The target is the putative septation protein SpoVG from Borrelia hermsii.

Target sequence: MNITDVRIRRVDNKNPGSKLLAYVTVTFDDCLVLHNIRVIRGQKGVFIVMPNRRTKVGEYKDIVHPINQSFREILQSAIFKEYVKENPSSLELEIG

The starting design is an 87-residue minibinder: GRIPRAFIDKDGNKIGIAAARESGNYYFFKYDKNDKAILMIKIDEKGKYTVVKFDEKDMPSLVKKLSKDQKEAVKAAEKIVEILKKQ

Here is the predicted structure of the unmutated complex.
Amino acid sequence: MNITDVRIRRVDNKNPGSKLLAYVTVTFDDCLVLHNIRVIRGQKGVFIVMPNRRTKVGEYKDIVHPINQSFREILQSAIFKEYVKENPSSLELEIG
Amino acid sequence: GRIPRAFIDKDGNKIGIAAARESGNYYFFKYDKNDKAILMIKIDEKGKYTVVKFDEKDMPSLVKKLSKDQKEAVKAAEKIVEILKKQ
Repeated sequence: MNITDVRIRRVDNKNPGSKLLAYVTVTFDDCLVLHNIRVIRGQKGVFIVMPNRRTKVGEYKDIVHPINQSFREILQSAIFKEYVKENPSSLELEIG
Repeated sequence: GRIPRAFIDKDGNKIGIAAARESGNYYFFKYDKNDKAILMIKIDEKGKYTVVKFDEKDMPSLVKKLSKDQKEAVKAAEKIVEILKKQ
């Protein structure tokens, strides 16, 4: 299963409390499109959130997710590669 | 204080940095002479690395056995991590 396209839609959010940085669309094998992957600013850095749904008890459950670590790393790498290209300063660490 | 954006290897290829400081995970991208990303190196908080290569069609694949040049790229990324941790 191959990743054949990654598109980033940056969220221009003026609210400094917002953690959402971007929406991501990924195409697999030129055949299947997965929408609503998100890039989130967390306390431990930037991370990827799969599409999810809120349950009746208030929990969030992924609708789609990688089932093995190898594919999770491949997917994450493809998304970050494209995200850095379009947002080069947003993943750089402040050293000082 | 901005960190250096690229290191140049012996073949003229750039190694740029994208990192998530708070998680202890560091992400590095190696680029060819046309500024195309050819490699990603993730170094976690324990110093374990994960390497992904990108082919001419930008298809990512996990690298299990590093080539000589990929080992050099990992060593360069590890040196940058050590510099960043000292600051």

The site spans the target's helix from S70 to K85, its R41 to F47 turn region, its C-terminal stretch from P88 to I95, and N2 to T4. All structures and effects described here come from computational prediction, and none is measured. Each candidate is compared with the parent, the best design so far.

## Candidate 1

Problem: What does R21D+F29L, in the binder's second and third strands, do to the starting design?

Solution: It is predicted to bind far better and becomes the parent. The start has no reliable placement on the target, so there are no earlier contacts to compare. Now D21 grazes target K44, G45 and V46, and L29 rests against target K81. Swapping a positive charge for a negative one near a lysine may help, as may the smaller side chain at 29, but their effects cannot be separated.

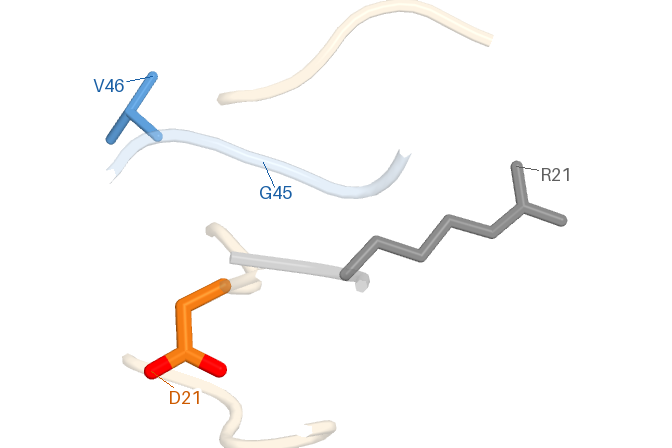
R21D near target G45 and V46, with the old binder overlaid on the new pose, the old side chain gray, the new orange and target residues blue. Throughout, dashed lines are the polar contacts of just the one model drawn; a bond that most other predictions lack is treated as absent in the text.

## Candidate 2

Problem: How does I3S+F7L, in the binder's opening loop and first strand, fare?

Solution: The calculation favors it, and both changes carry forward. S3 gives up I3's faint contact with target R41 and K44. F7 lies against target E94, whereas L7 meets target L93 and I95, more natural partners for a hydrophobic residue. Binder A6 gains backbone hydrogen bonds with target L91 and L93, while binder I8 loses its bond with target E94, suggesting that the strand pairing realigns.

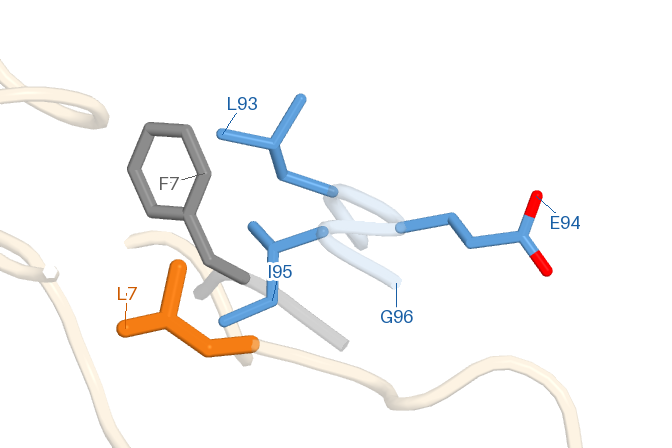
F7L beside target L93, E94, I95 and G96.

## Candidate 3

Problem: F54Y+L62K adds a hydroxyl to the binder's fifth strand and a charge to its sixth. What follows?

Solution: Predicted binding is far worse, so the parent stays. In the parent, F54 sits against target A78 and K81, and L62 against target S70 and I74. The candidate cannot be placed reliably at all. This helix face probably resists burying polar groups, though either change could be responsible.

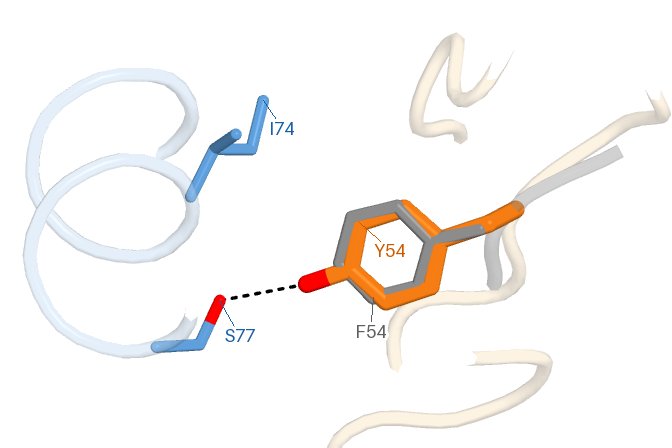
F54Y with target I74 and S77, the old binder overlaid on the new pose.

## Candidate 4

Problem: What comes of P4N+I17V, in the binder's opening loop and second strand?

Solution: The modelled interaction is essentially unchanged, and the parent is kept. N4 preserves proline's backbone hydrogen bond to target S89, and V17, one carbon smaller than isoleucine, still reaches target V84. Both replacements appear able to do the same jobs.

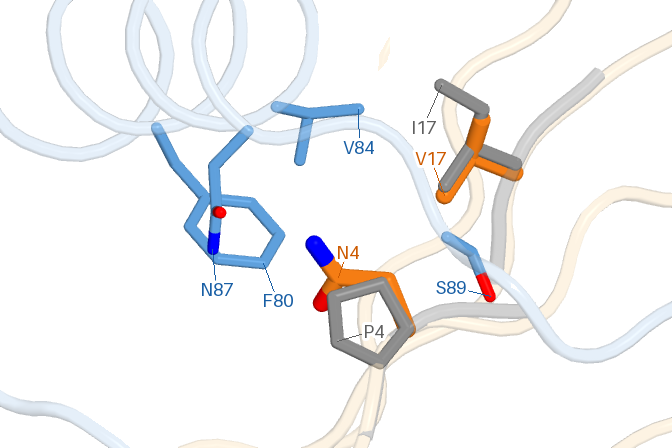
P4N+I17V among target F80, V84, N87 and S89.

## Candidate 5

Problem: R5K+I8T+A20I alters the binder's first two strands. How does the calculation respond?

Solution: The modelled interaction gets stronger, making this the parent. K5 keeps the contact with target L91, and I20, like alanine, only skims target K44 to V46. T8 pairs its backbone with target L91 and L93, where I8 pairs with L93 and I95. Binder P4 also gains a backbone pairing with target S89. A better strand alignment is a plausible reason, but no single change can be credited.

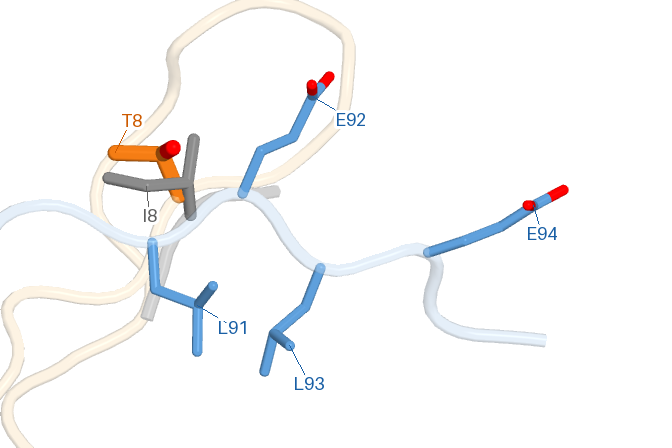
I8T alongside target L91, E92, L93 and E94.

## Candidate 6

Problem: What is the effect of A19P+M59V, in the binder's second and sixth strands?

Solution: It is strongly disfavored by the calculation and is dropped. A19 only brushes target V84, while P19 presses on target V46, Y83 and V84 in a shifted pose. M59 reaches target N2 and T4, but the shorter V59 reaches only N2. Proline lacks a backbone amide hydrogen and may distort the strand, outweighing its added contacts.

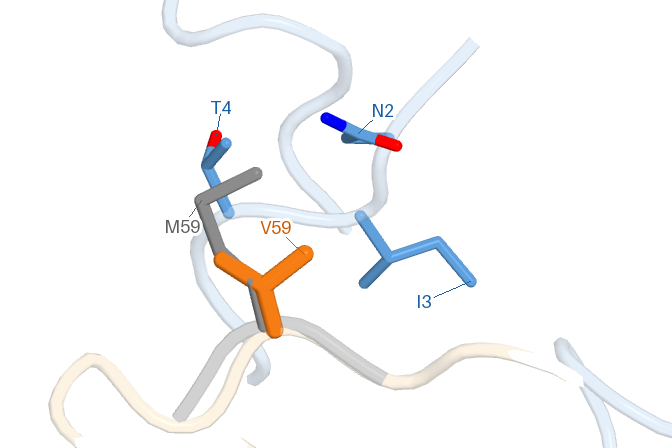
M59V near target N2, I3 and T4.

## Candidate 7

Problem: How does P4L+L7I, in the binder's opening loop and first strand, compare with the parent?

Solution: It is predicted to bind about equally well and is not adopted. I7 retains leucine's contacts with target L91 and L93. L4 still lies against target V84 and P88 but loses the hydrogen bonds to target S89. A new backbone pairing between binder K10 and target L93 may help compensate.

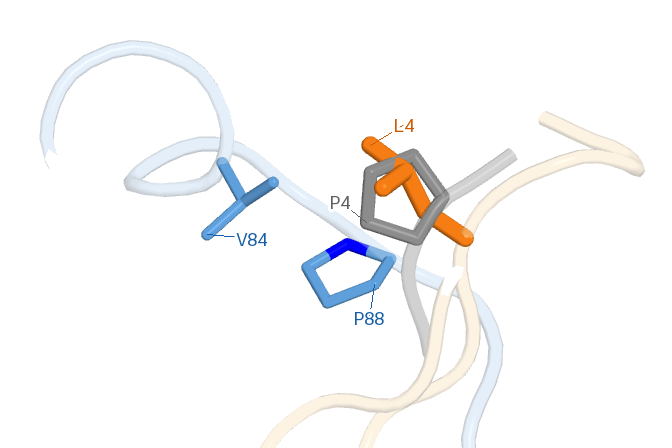
P4L beside target V84 and P88.

## Candidate 8

Problem: D21E+M59S lengthens an acid in the binder's second strand and shortens a side chain in its sixth. What happens?

Solution: The calculation shows no clear preference, and the parent stands. Either acid at 21 contacts target F80. S59 exchanges methionine's packing against target N2 and T4 for a hydrogen bond to the backbone of target I3, so methionine seems replaceable here.

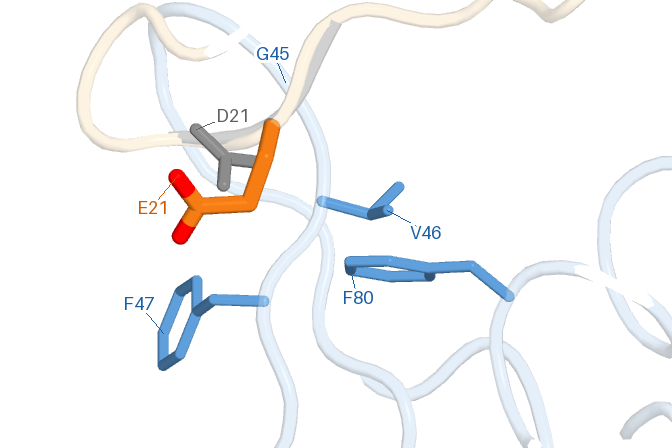
D21E with target G45, V46, F47 and F80.

## Candidate 9

Problem: What does A76L, in the binder's helix, do on its own?

Solution: Predicted binding improves slightly, and the change is carried forward. A76 has no consistent target contact, whereas L76 just reaches target I95. Binder K79 also settles against that isoleucine, and binder L29 against target K85. A little more hydrophobic cover for the target's tail would fit the small gain.

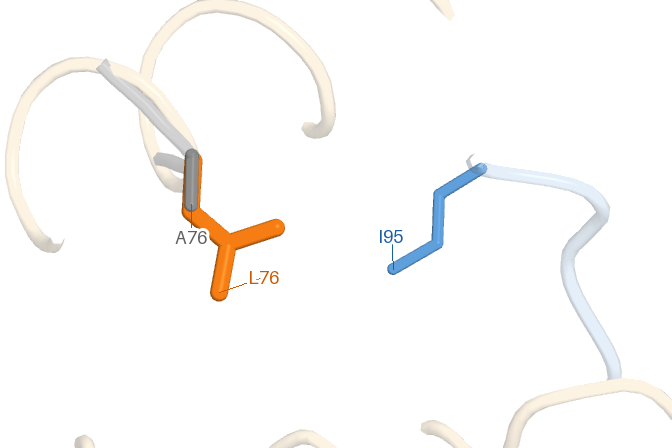
A76L next to target I95.

## Candidate 10

Problem: A19P+M59V+L66P combines two earlier changes with a proline in a binder loop. How does it fare?

Solution: The modelled interaction gets much weaker, leaving the parent in place. The pose moves, with P19 now against target V46, F80 and L91, and V59 again losing target T4. Neither leucine nor proline at 66 holds a target contact. The shared pair probably accounts for the loss, since it also does poorly without L66P.

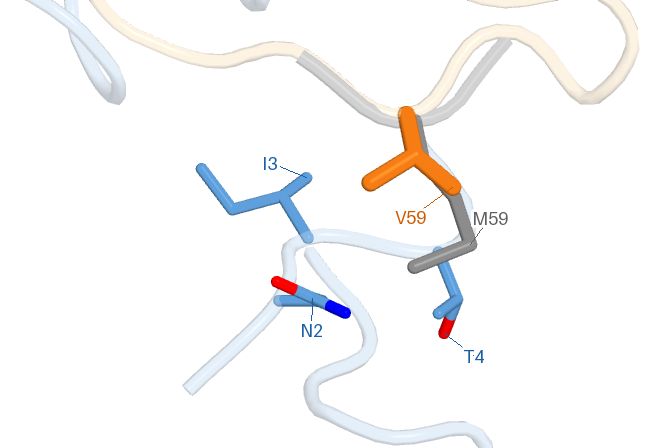
M59V with target N2, I3 and T4.

## Candidate 11

Problem: R2Q+K5Q removes positive charges from the binder's opening loop and first strand. What results?

Solution: Predicted binding stays level, and the parent is retained. R2 lies along target R41, Q43 and K44 and hydrogen-bonds to the backbone of that turn, while Q2 bonds to target S89 instead. Q5 keeps target L91 but loses lysine's bond to S89. Relief of repulsion from target R41 may offset the lost contacts.

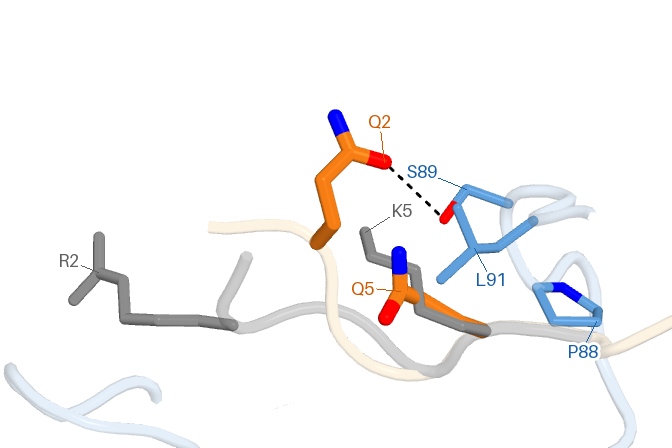
R2Q+K5Q near target P88, S89 and L91, the old binder overlaid on the new pose.

## Candidate 12

Problem: What happens with G16V+A19P, both in the binder's second strand?

Solution: This candidate is predicted to bind far worse and is set aside. Position 16 has no lasting target contact in either form. The pose shifts, leaving P19 in glancing contact with target K44, E94 and I95 and taking binder P4 off target V84. Every candidate containing A19P suffers a large predicted loss, which implicates the proline, although it is never tested alone.

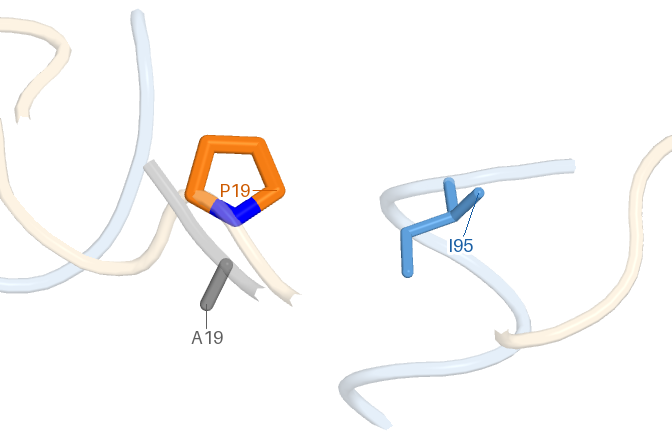
A19P near target I95, the old binder overlaid on the new pose.

## Candidate 13

Problem: How does the calculation treat P4L+T50S, in the binder's opening loop and fifth strand?

Solution: It disfavors the pair, so the parent remains. L4 contacts target V84 and N87 but gives up target P88 and the bonds to S89. S50 hydrogen-bonds to target E73, which T50 leans against. Since P4L is tolerated in candidate 7, the cost may come from T50S or from how leucine sits in this combination.

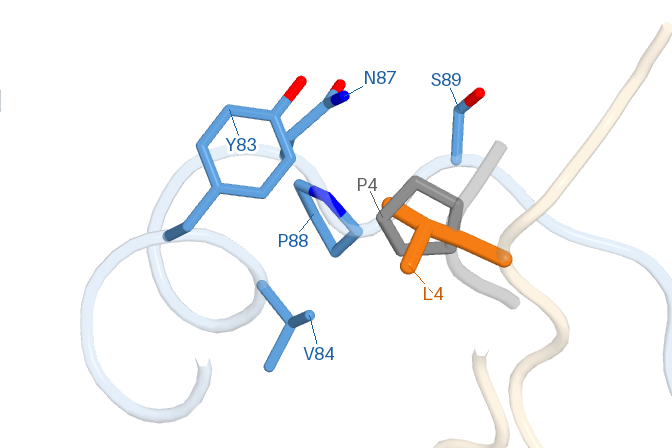
P4L among target Y83, V84, N87, P88 and S89.

## Candidate 14

Problem: A18G removes a methyl group from the binder's second strand. What is the effect?

Solution: The modelled interaction gets slightly weaker, and the change is not kept. Neither residue steadily touches the target, so direct contacts do not explain this. Glycine may loosen the strand, and elsewhere binder I17 loses target K85.

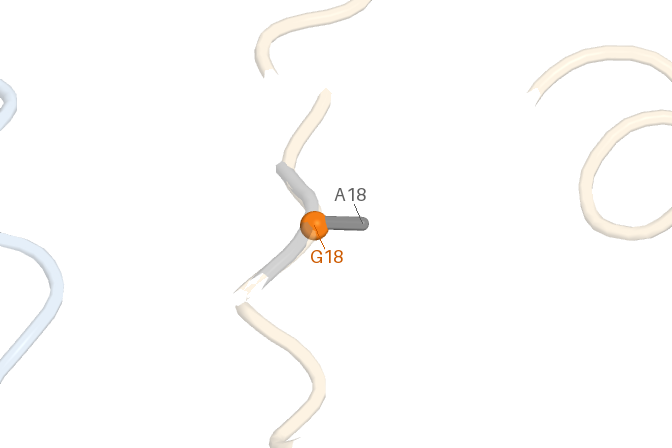
A18G, with no target residue close enough to draw.

## What the target wants

The best design overall is candidate 9, which carries I3S+R5K+F7L+I8T+A20I+R21D+F29L+A76L and is predicted to bind far better than the start, with a confidently modelled interface.

Final sequence: GRSPKALTDKDGNKIGIAAIDESGNYYFLKYDKNDKAILMIKIDEKGKYTVVKFDEKDMPSLVKKLSKDQKEAVKLAEKIVEILKKQ

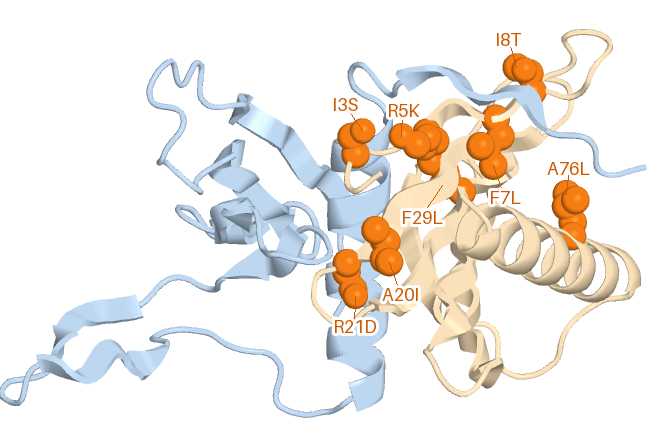
The final complex, with the target pale blue, the binder pale orange and side chains that differ from the start as orange spheres.

The predictions favor a binder that pairs its backbone with target S89, L91 and L93, here through P4, A6 and T8. Aliphatic side chains accompany this pairing: leucine or isoleucine at binder position 7, binder I80 against target L93, and, for a slight gain, binder L76 near target I95.

Along the target's helix, the favored designs offer a largely hydrophobic surface made of binder I17, Y27, L29, M40, V52, F54, P60 and L62. Salt bridges add to it, joining binder K42, E45 and D58 to target E73, K44 and K81, respectively. Either acid suits binder position 21 beside target F80, while binder E22 hydrogen-bonds to the target's backbone from Q43 to V46.

The predictions argue against proline at binder position 19, against making 54 and 62 more polar together, against P4L combined with T50S and, mildly, against glycine at 18.